The target is a type II toxin-antitoxin system mRNA interferase toxin of the RelE/StbE family, from Paracoccaceae.

Target sequence: MPSARPDWTDEARQDLAAIIAYIAADNPAAADAFLDRIIDRTDSLPHHPHAFRKGRLPGTREMVLHPHYILVYAPRADGILILRLLHSARNWP

Starting nanobody, numbered sequentially like the target: EVQLVESGGGLVQTGDSLRLSCAASGSFNPFGPWAWFRQAPGKQRELVARVRFSGSTTYADFAKVRFTISRDTAKQTVYLQMSSLRPEDTAVYYCAVRVLGNEYWGQGTQVTVSS

Computed backbone of the complex, before any changes:
């Protein structure tokens, strides 16, 4: 089955919004770079759904985007679901 | 969902100026870059200009001098100011945005430049 583009939960969208606002307040160009990286990494994710380490929740995986940020996702038969975008030091769940 | 609607195209003469507009509606998240593309008859679609979240811009070589991309985030609108238009600028111009891995495209607006 061909991979679909990743879906994002509402929580993941809110996580991204908060992180981008935080980065942009300090360095607008860094916010651009982070967005570019997210787009690039998430576009490739359906082609390599199991390439990254197993997540702290069963059925999930974690992709390091930045020394401080981790994308939590779940591979599915019909694509990728992005669950959260977390600061790497956070206790989560 | 994001819906993009282009406007401002039309028939003009060589040397004229036009301002294209692209308005976003619906649930809009402005994180991804906005871009203008164009496609002339029998040619592949090509980038004209891009504006990033920071406001940083990128232009195709043919557009660097004569075209300016800008945006009004309060109105959720991006513009392409085209000056010194030439017949080779004749094309359908498309607005696009990439939001969280999804690409959204407008319907296109026709620009025709007569000699």
């Amino acid at each position: 089955m061909p991979s679909a583009r990743p879906d994002w939960t509402d929580e993941a969208r809110q996580d991204l919004a908060a992180i981008i606002a935080y980065i942009a307040a300090d360095n607008p160009a860094a916010a651009d770079a982070f967005l570019d990286r997210i787009i690039d990494r998430t576009d490739s994710l359906p082609h390599h759904p199991h390439a990254f380490r197993k997540g702290r929740l069963p059925g999930t995986r974690e992709m390091v985007l930045h020394p401080h940020y981790i994308l939590v996702y779940a591979p599915r038969a019909d694509g990728i679901l992005i669950l959260r975008l977390l600061h790497s030091a956070r206790n989560w769940p | 969902e994001v819906q993009l609607v282009e406007s401002g195209g039309g028939l003009v003469q060589t040397g004229d100026s036009l301002r294209l507009s692209c308005a976003a509606s619906g649930s809009f998240n402005p994180f991804g870059p906005w871009a203008w593309f164009r496609q002339a008859p029998g040619k592949q679609r090509e980038l004209v200009a891009r504006v990033r979240f920071s406001g940083s811009t990128t232009y195709a070589d043919f557009a660097k001098v004569r075209f300016t991309i800008s945006r009004d985030t309060a109105k959720q609108t991006v513009y392409l100011q085209m000056s010194s238009l030439r017949p080779e600028d004749t094309a359908v111009y498309y607005c696009a945005v990439r939001v969280l891995g999804n690409e959204y495209w407008g319907q296109g607006t026709q620009v025709t430049v007569s000699s």

All structures and outcomes here are computed, with effects on binding inferred from how predicted complexes score and not from experiment.

## Round 1

What do S56->R in the nanobody's CDR2 and R98->H and L100->V in CDR3 do?

Result: They are predicted to be tolerated, scoring about level with the start, which remains the baseline. Neither design has a reliably modelled binding position, so contacts cannot be compared.

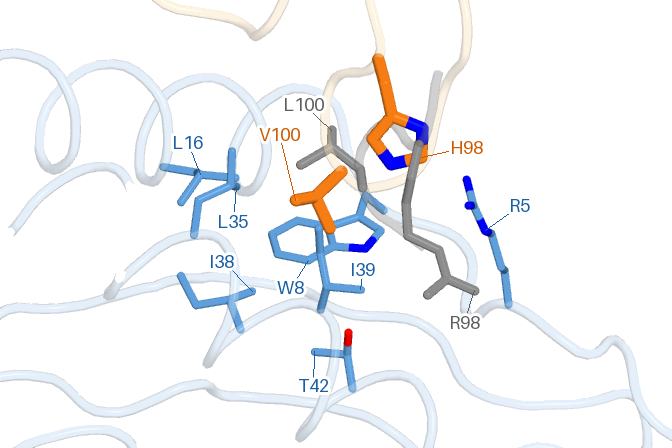
L100->V and R98->H near target W8, L16 and I39, with old side chains gray, new ones orange and target residues blue. Here and below, any dashes link polar atoms that lie close in one sampled model; the text follows the consensus of the predictions, so the two can differ.

## Round 2

How do R52->G, S54->V and S56->T, all in CDR2, fare?

Result: The trio comes out ahead in the prediction and becomes the baseline. A defined complex now appears. V54 rests against target A24, P28 and D32, and T56 against target A29 and D32. Both hydrogen-bond to that aspartate through their backbones, and T56 adds a further hydrogen bond, while G52 only grazes it. Removing a bulky arginine and adding two branched side chains may help the loop settle on this helix, though their shares cannot be separated.

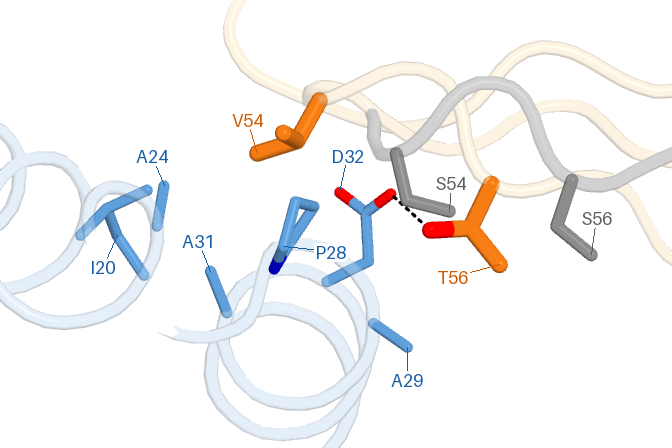
S54->V and S56->T beside target A24, P28, A29 and D32.

## Round 3

What follows from V54->I in CDR2 with R98->I and G101->Y in CDR3?

Result: The set is predicted to be very damaging, and its placement becomes uncertain. In the baseline, R98 lies against target I39 and forms salt bridges with target D40 and D43. Isoleucine cannot pair with those acids, although the added bulk at 54 or 101 could also matter.

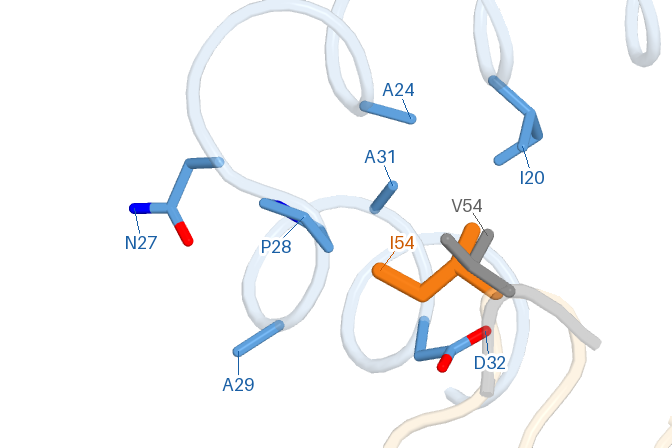
V54->I, overlaid on the baseline pose, near target A24, P28 and D32.

## Round 4

Suppose CDR2 takes F53->H, V54->P, G55->A and T56->S together?

Result: The variant scores far below the baseline and has no dependable pose. All four original residues hydrogen-bond to target D32 through their backbones, and F53 also covers target I20 and L35. Proline lacks a backbone NH and histidine is more polar than phenylalanine, so both kinds of contact may suffer.

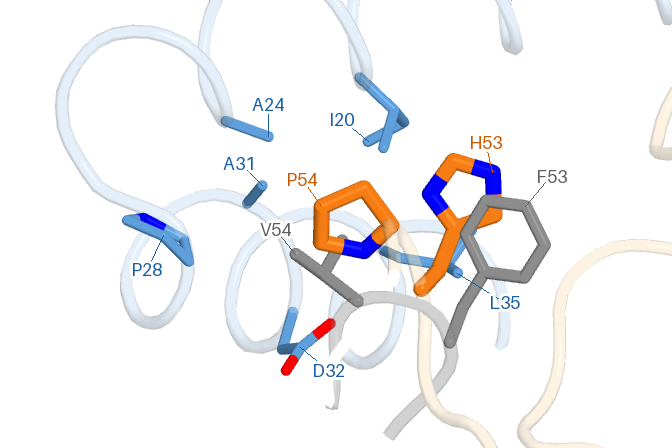
F53->H and V54->P near target I20, P28, D32 and L35.

## Round 5

Where do F31->R in CDR1 and R50->L and T56->D in CDR2 lead?

Result: They are predicted to diminish binding sharply, leaving the complex ill-defined. Arginine replaces a ring that sits on nonpolar target L16 and A17, and leucine cannot keep R50's salt bridge to target D36. An aspartate at 56 would also face the like charge of target D32.

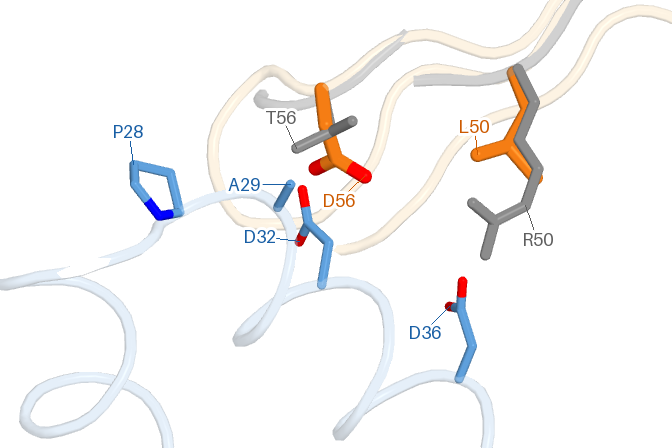
T56->D and R50->L, overlaid on the baseline pose, near target D32 and D36.

## Round 6

What about R50->G, F53->S and T56->I in CDR2?

Result: This design is far inferior by the score, with no trustworthy placement. It gives up the charge that pairs with target D36, the ring over target I20 and L35, and the hydroxyl beside target D32. Any of these losses could contribute.

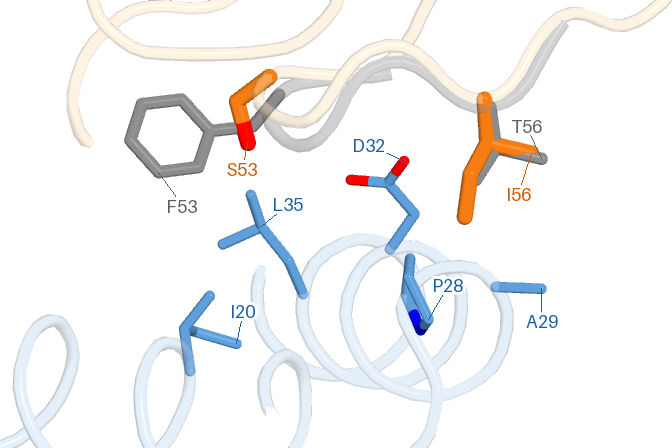
F53->S and T56->I, overlaid on the baseline pose, near target I20, D32 and L35.

## Round 7

How does R50->F in CDR2 combine with G101->L in CDR3?

Result: The pair falls far behind in the prediction, and no clear complex emerges. Phenylalanine offers target D36 no positive charge. G101 only brushes target R5, P6 and W8, so leucine might crowd that loop.

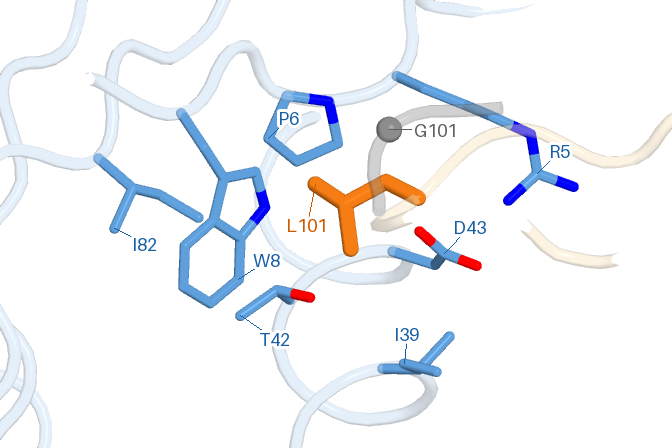
G101->L, overlaid on the baseline pose, near target R5, P6 and W8.

## Round 8

What happens with G32->Y in CDR1, G55->R in CDR2, and L100->D and G101->D in CDR3?

Result: The mutations are predicted to be heavily damaging, and the pose is unresolved. L100 nestles against target W8, R13 and L16, a largely hydrophobic site where aspartate is probably costly to bury. Replacing three glycines could also restrict the loops' shapes.

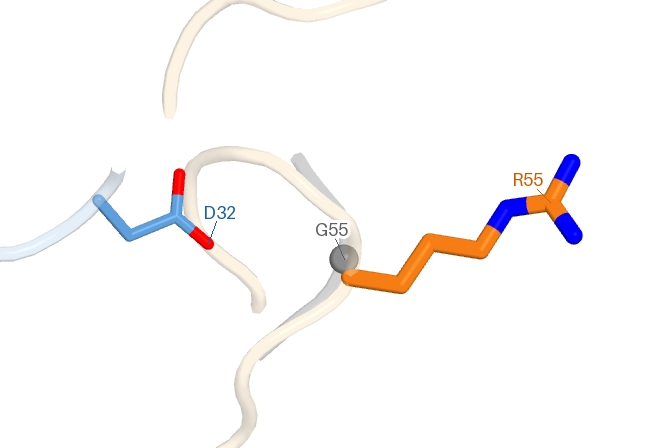
G55->R, overlaid on the baseline pose, beside target D32.

## Round 9

How do G32->E and P33->E in CDR1 fare alongside F53->L and V54->R in CDR2?

Result: The variant scores below the baseline and cannot be placed with confidence. Nanobody G32 and P33 lightly touch the stretch holding target L35, D36 and I39, where two new acids may be repelled. The CDR2 mutations also alter the side chains covering target I20 and P28.

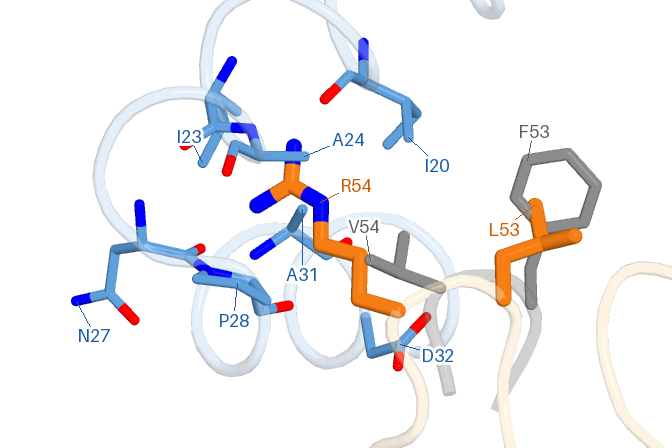
F53->L and V54->R, overlaid on the baseline pose, near target I20, P28 and D32.

## Round 10

What is the effect of T56->M in CDR2 with R98->H, L100->I and E103->Q in CDR3?

Result: Predicted binding is greatly diminished, and the docking is uncertain. Methionine lacks T56's hydroxyl, and mostly neutral histidine is a poor substitute for R98 at target D40 and D43. Glutamine also removes E103's salt bridge to target R5. Beside these changes, the effect of the conservative L100->I cannot be read.

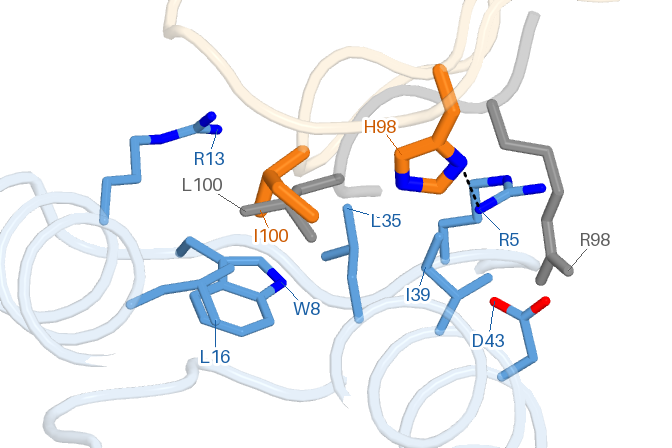
L100->I and R98->H near target W8, L16, I39 and D43.

## Round 11

Consider F31->A and G32->S in CDR1 with L100->M in CDR3: what changes?

Result: The design is much inferior by the score and lacks a credible pose. F31 and L100 both contact target L16, so shrinking one and making the other more flexible may loosen a shared hydrophobic patch.

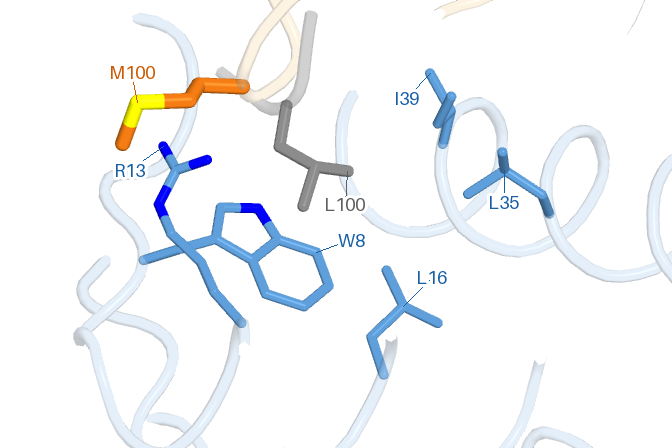
L100->M, overlaid on the baseline pose, near target W8, R13 and L16.

## Round 12

What comes of F31->W in CDR1, G52->Y and F53->R in CDR2, and E103->Y in CDR3?

Result: The set is predicted to be damaging, with no well-defined complex. Larger rings at 31 and 52 may not fit beside target L16 and D32, respectively. Arginine brings charge to nonpolar target I20 and L35, and the pairing with target R5 loses its acid.

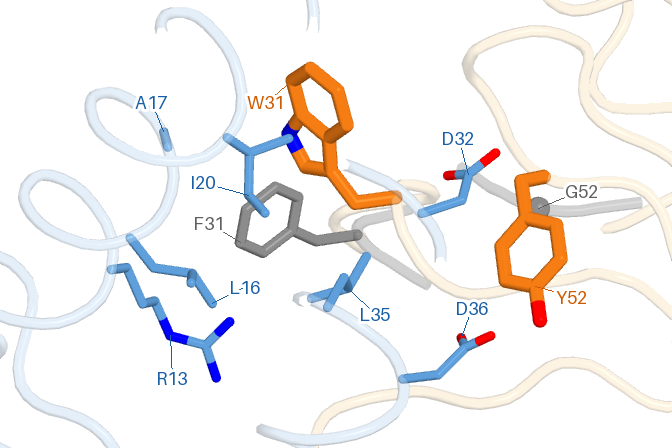
F31->W and G52->Y, overlaid on the baseline pose, near target L16, A17 and D32.

## Round 13

How does the nanobody respond to F31->Y, T56->A and G101->A, one in each CDR?

Result: It comes out far behind in the prediction, its position on the target unclear. The changes look modest, but alanine strips T56 of its hydroxyl beside target D32, while tyrosine adds one near nonpolar target L16 and A17. Which matters more is unknown.

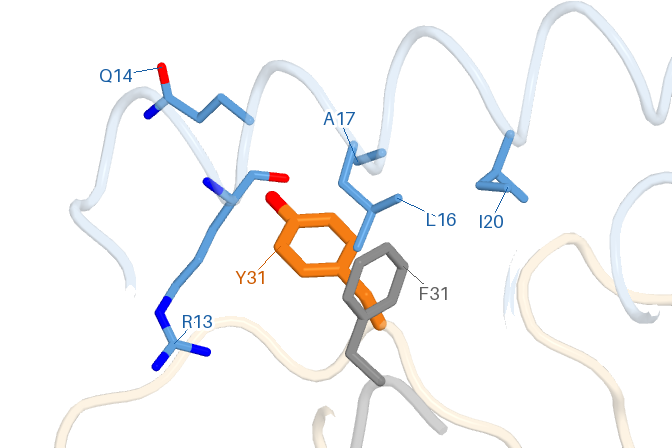
F31->Y near target L16, A17 and I20.

## Round 14

What do G55->N and T56->N in CDR2 do together with L100->V in CDR3?

Result: They score well below the baseline and yield no reliable pose. Asparagine can hydrogen-bond, but may not preserve the turn around target D32. The shorter valine may also reach less of target W8 and L16.

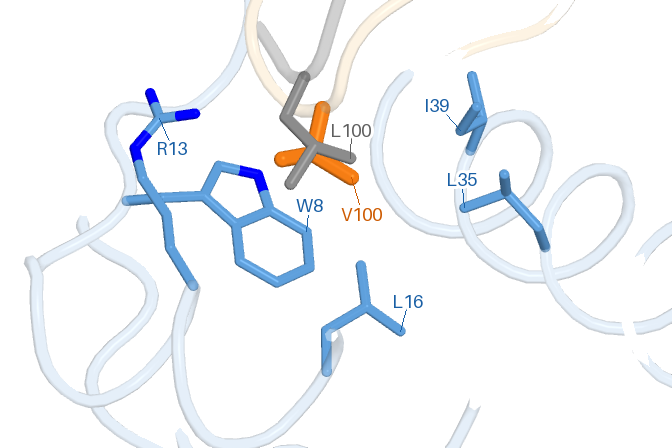
L100->V near target W8, R13 and L16.

## Round 15

What does pairing P33->I in CDR1 with F53->Y in CDR2 bring?

Result: The pair is predicted to boost binding greatly and becomes the baseline. Where proline only skimmed target D36 and I39, isoleucine sits against target L35 and D36. Y53 keeps phenylalanine's contacts with target I20 and L35 and its backbone hydrogen bond to target D32. Elsewhere, L100 loses its contact with target R13. The new packing could explain the gain, but neither mutation is tested alone.

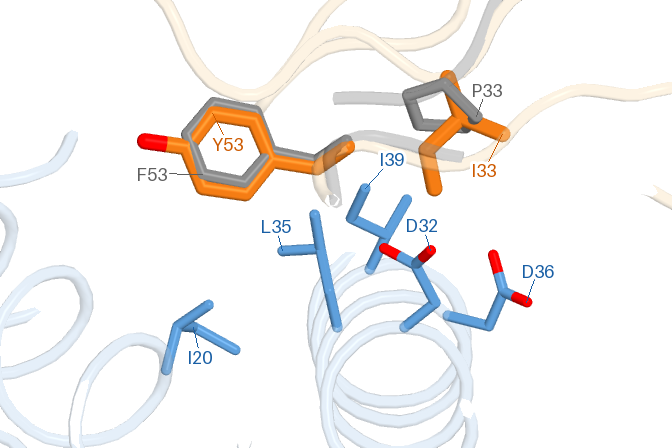
F53->Y and P33->I near target I20, D32, L35 and D36.

## Round 16

How do V54->L and T56->D in CDR2 fare with R98->I and N102->E in CDR3?

Result: The combination is predicted to be severely damaging, and the pose becomes doubtful. T56 in this baseline hydrogen-bonds to both target D32 and the backbone of target P28, so aspartate may disrupt a small network. R98's salt bridges are sacrificed too, whereas N102 has only a glancing contact with target R5 to lose.

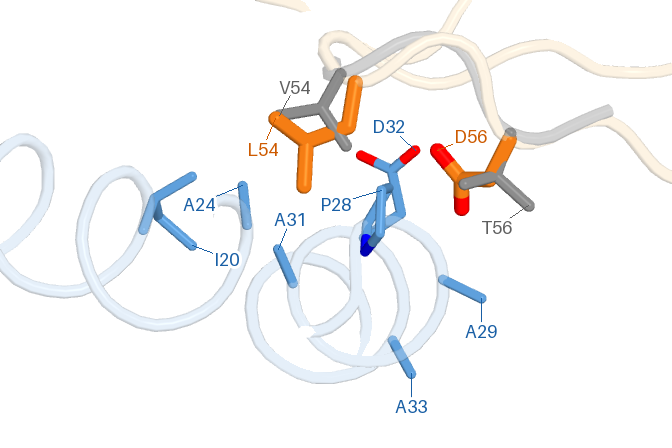
V54->L and T56->D, overlaid on the baseline pose, near target P28, A29 and D32.

## Round 17

What if tyrosines enter CDR2 and CDR3 through G55->Y and R98->Y?

Result: The variant is far inferior by the score, with no convincing placement. Tyrosine could cover target I39 but cannot replace arginine's charge at target D40 and D43. A ring at 55 may also distort the backbone that binds target D32.

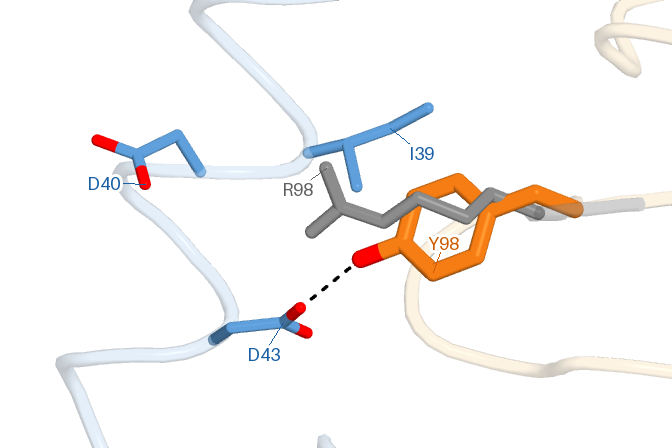
R98->Y near target I39, D40 and D43.

## Round 18

Where do Y53->N and G55->A in CDR2 leave the design?

Result: It comes out behind in the prediction, though the complex stays defined. N53 keeps the backbone hydrogen bond to target D32 and the contact with target L35, but no longer reaches target I20. A55 loses glycine's hydrogen bond to target D32. T56 gains packing against target P28, which apparently does not compensate.

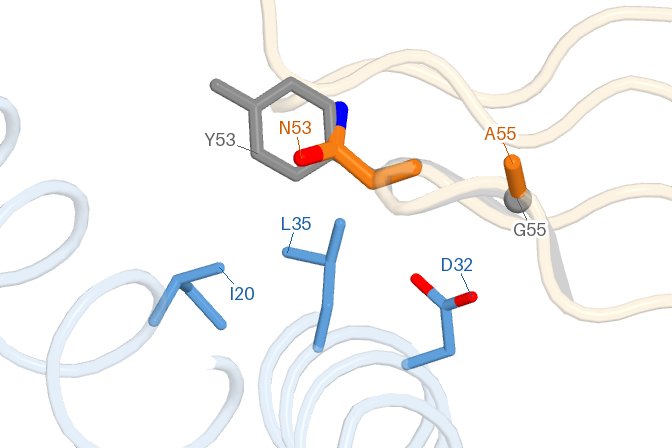
Y53->N and G55->A near target I20, D32 and L35.

## Round 19

What results from I33->S in CDR1 with L100->I, G101->S and E103->S in CDR3?

Result: The set is predicted to be advantageous and becomes the baseline. I100 keeps leucine's contacts with target W8, L16 and I39 and adds target R13. S101 hydrogen-bonds to the backbone of target P6, which glycine only brushed. E103 no longer has a steady partner in the preceding baseline, and S103 just grazes target R5. S33 gives up isoleucine's packing and only skims target D36, so that packing seems dispensable here. The new CDR3 contacts may account for the gain, though no mutation is isolated.

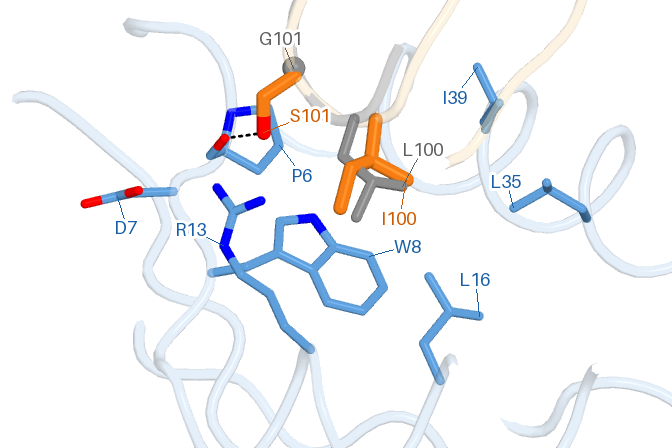
L100->I and G101->S near target P6, W8, R13, L16 and I39.

## What this target wants

The best design carries R52->G, S54->V and S56->T from round 2, F53->Y from round 15, and serine at 33 with L100->I, G101->S and E103->S from round 19. It scores far above the start, with a moderately confident predicted interface.

Final sequence: EVQLVESGGGLVQTGDSLRLSCAASGSFNPFGSWAWFRQAPGKQRELVARVGYVGTTTYADFAKVRFTISRDTAKQTVYLQMSSLRPEDTAVYYCAVRVISNSYWGQGTQVTVSS

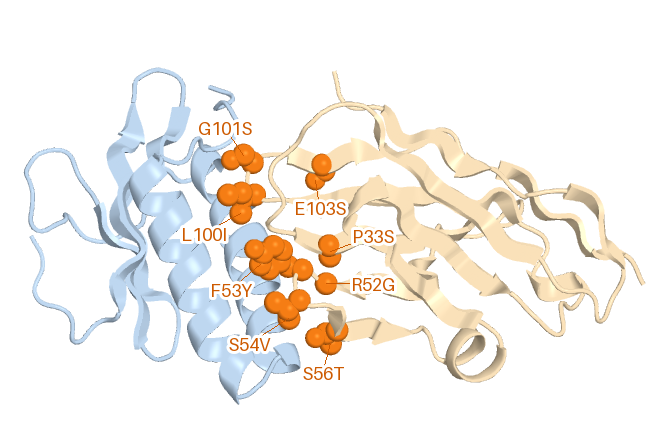
The whole final complex, with the target pale blue, the nanobody pale orange and side chains that differ from the start as orange spheres.

The predictions favor a CDR2 whose backbone at 53 to 56 hydrogen-bonds to target D32. That arrangement goes with an aromatic ring at 53 over target I20 and L35, valine at 54 against target P28, glycine at 55, and threonine at 56 bonding to target D32 and P28.

They also favor hydrophobic cover from F31 on target L16, A17 and L35, and from a branched side chain at 100 on target W8, R13, L16 and I39. Around that patch, arginine at 98 pairs with target D40 and D43, and a small serine at 101 bonds to the backbone of target P6.

The predictions argue against acids facing the target's aspartates, charges on its hydrophobic patch, bulk at 55 or 101, and removing the nanobody's R50 or R98. Because every round changes several residues, these preferences are inferences from combinations.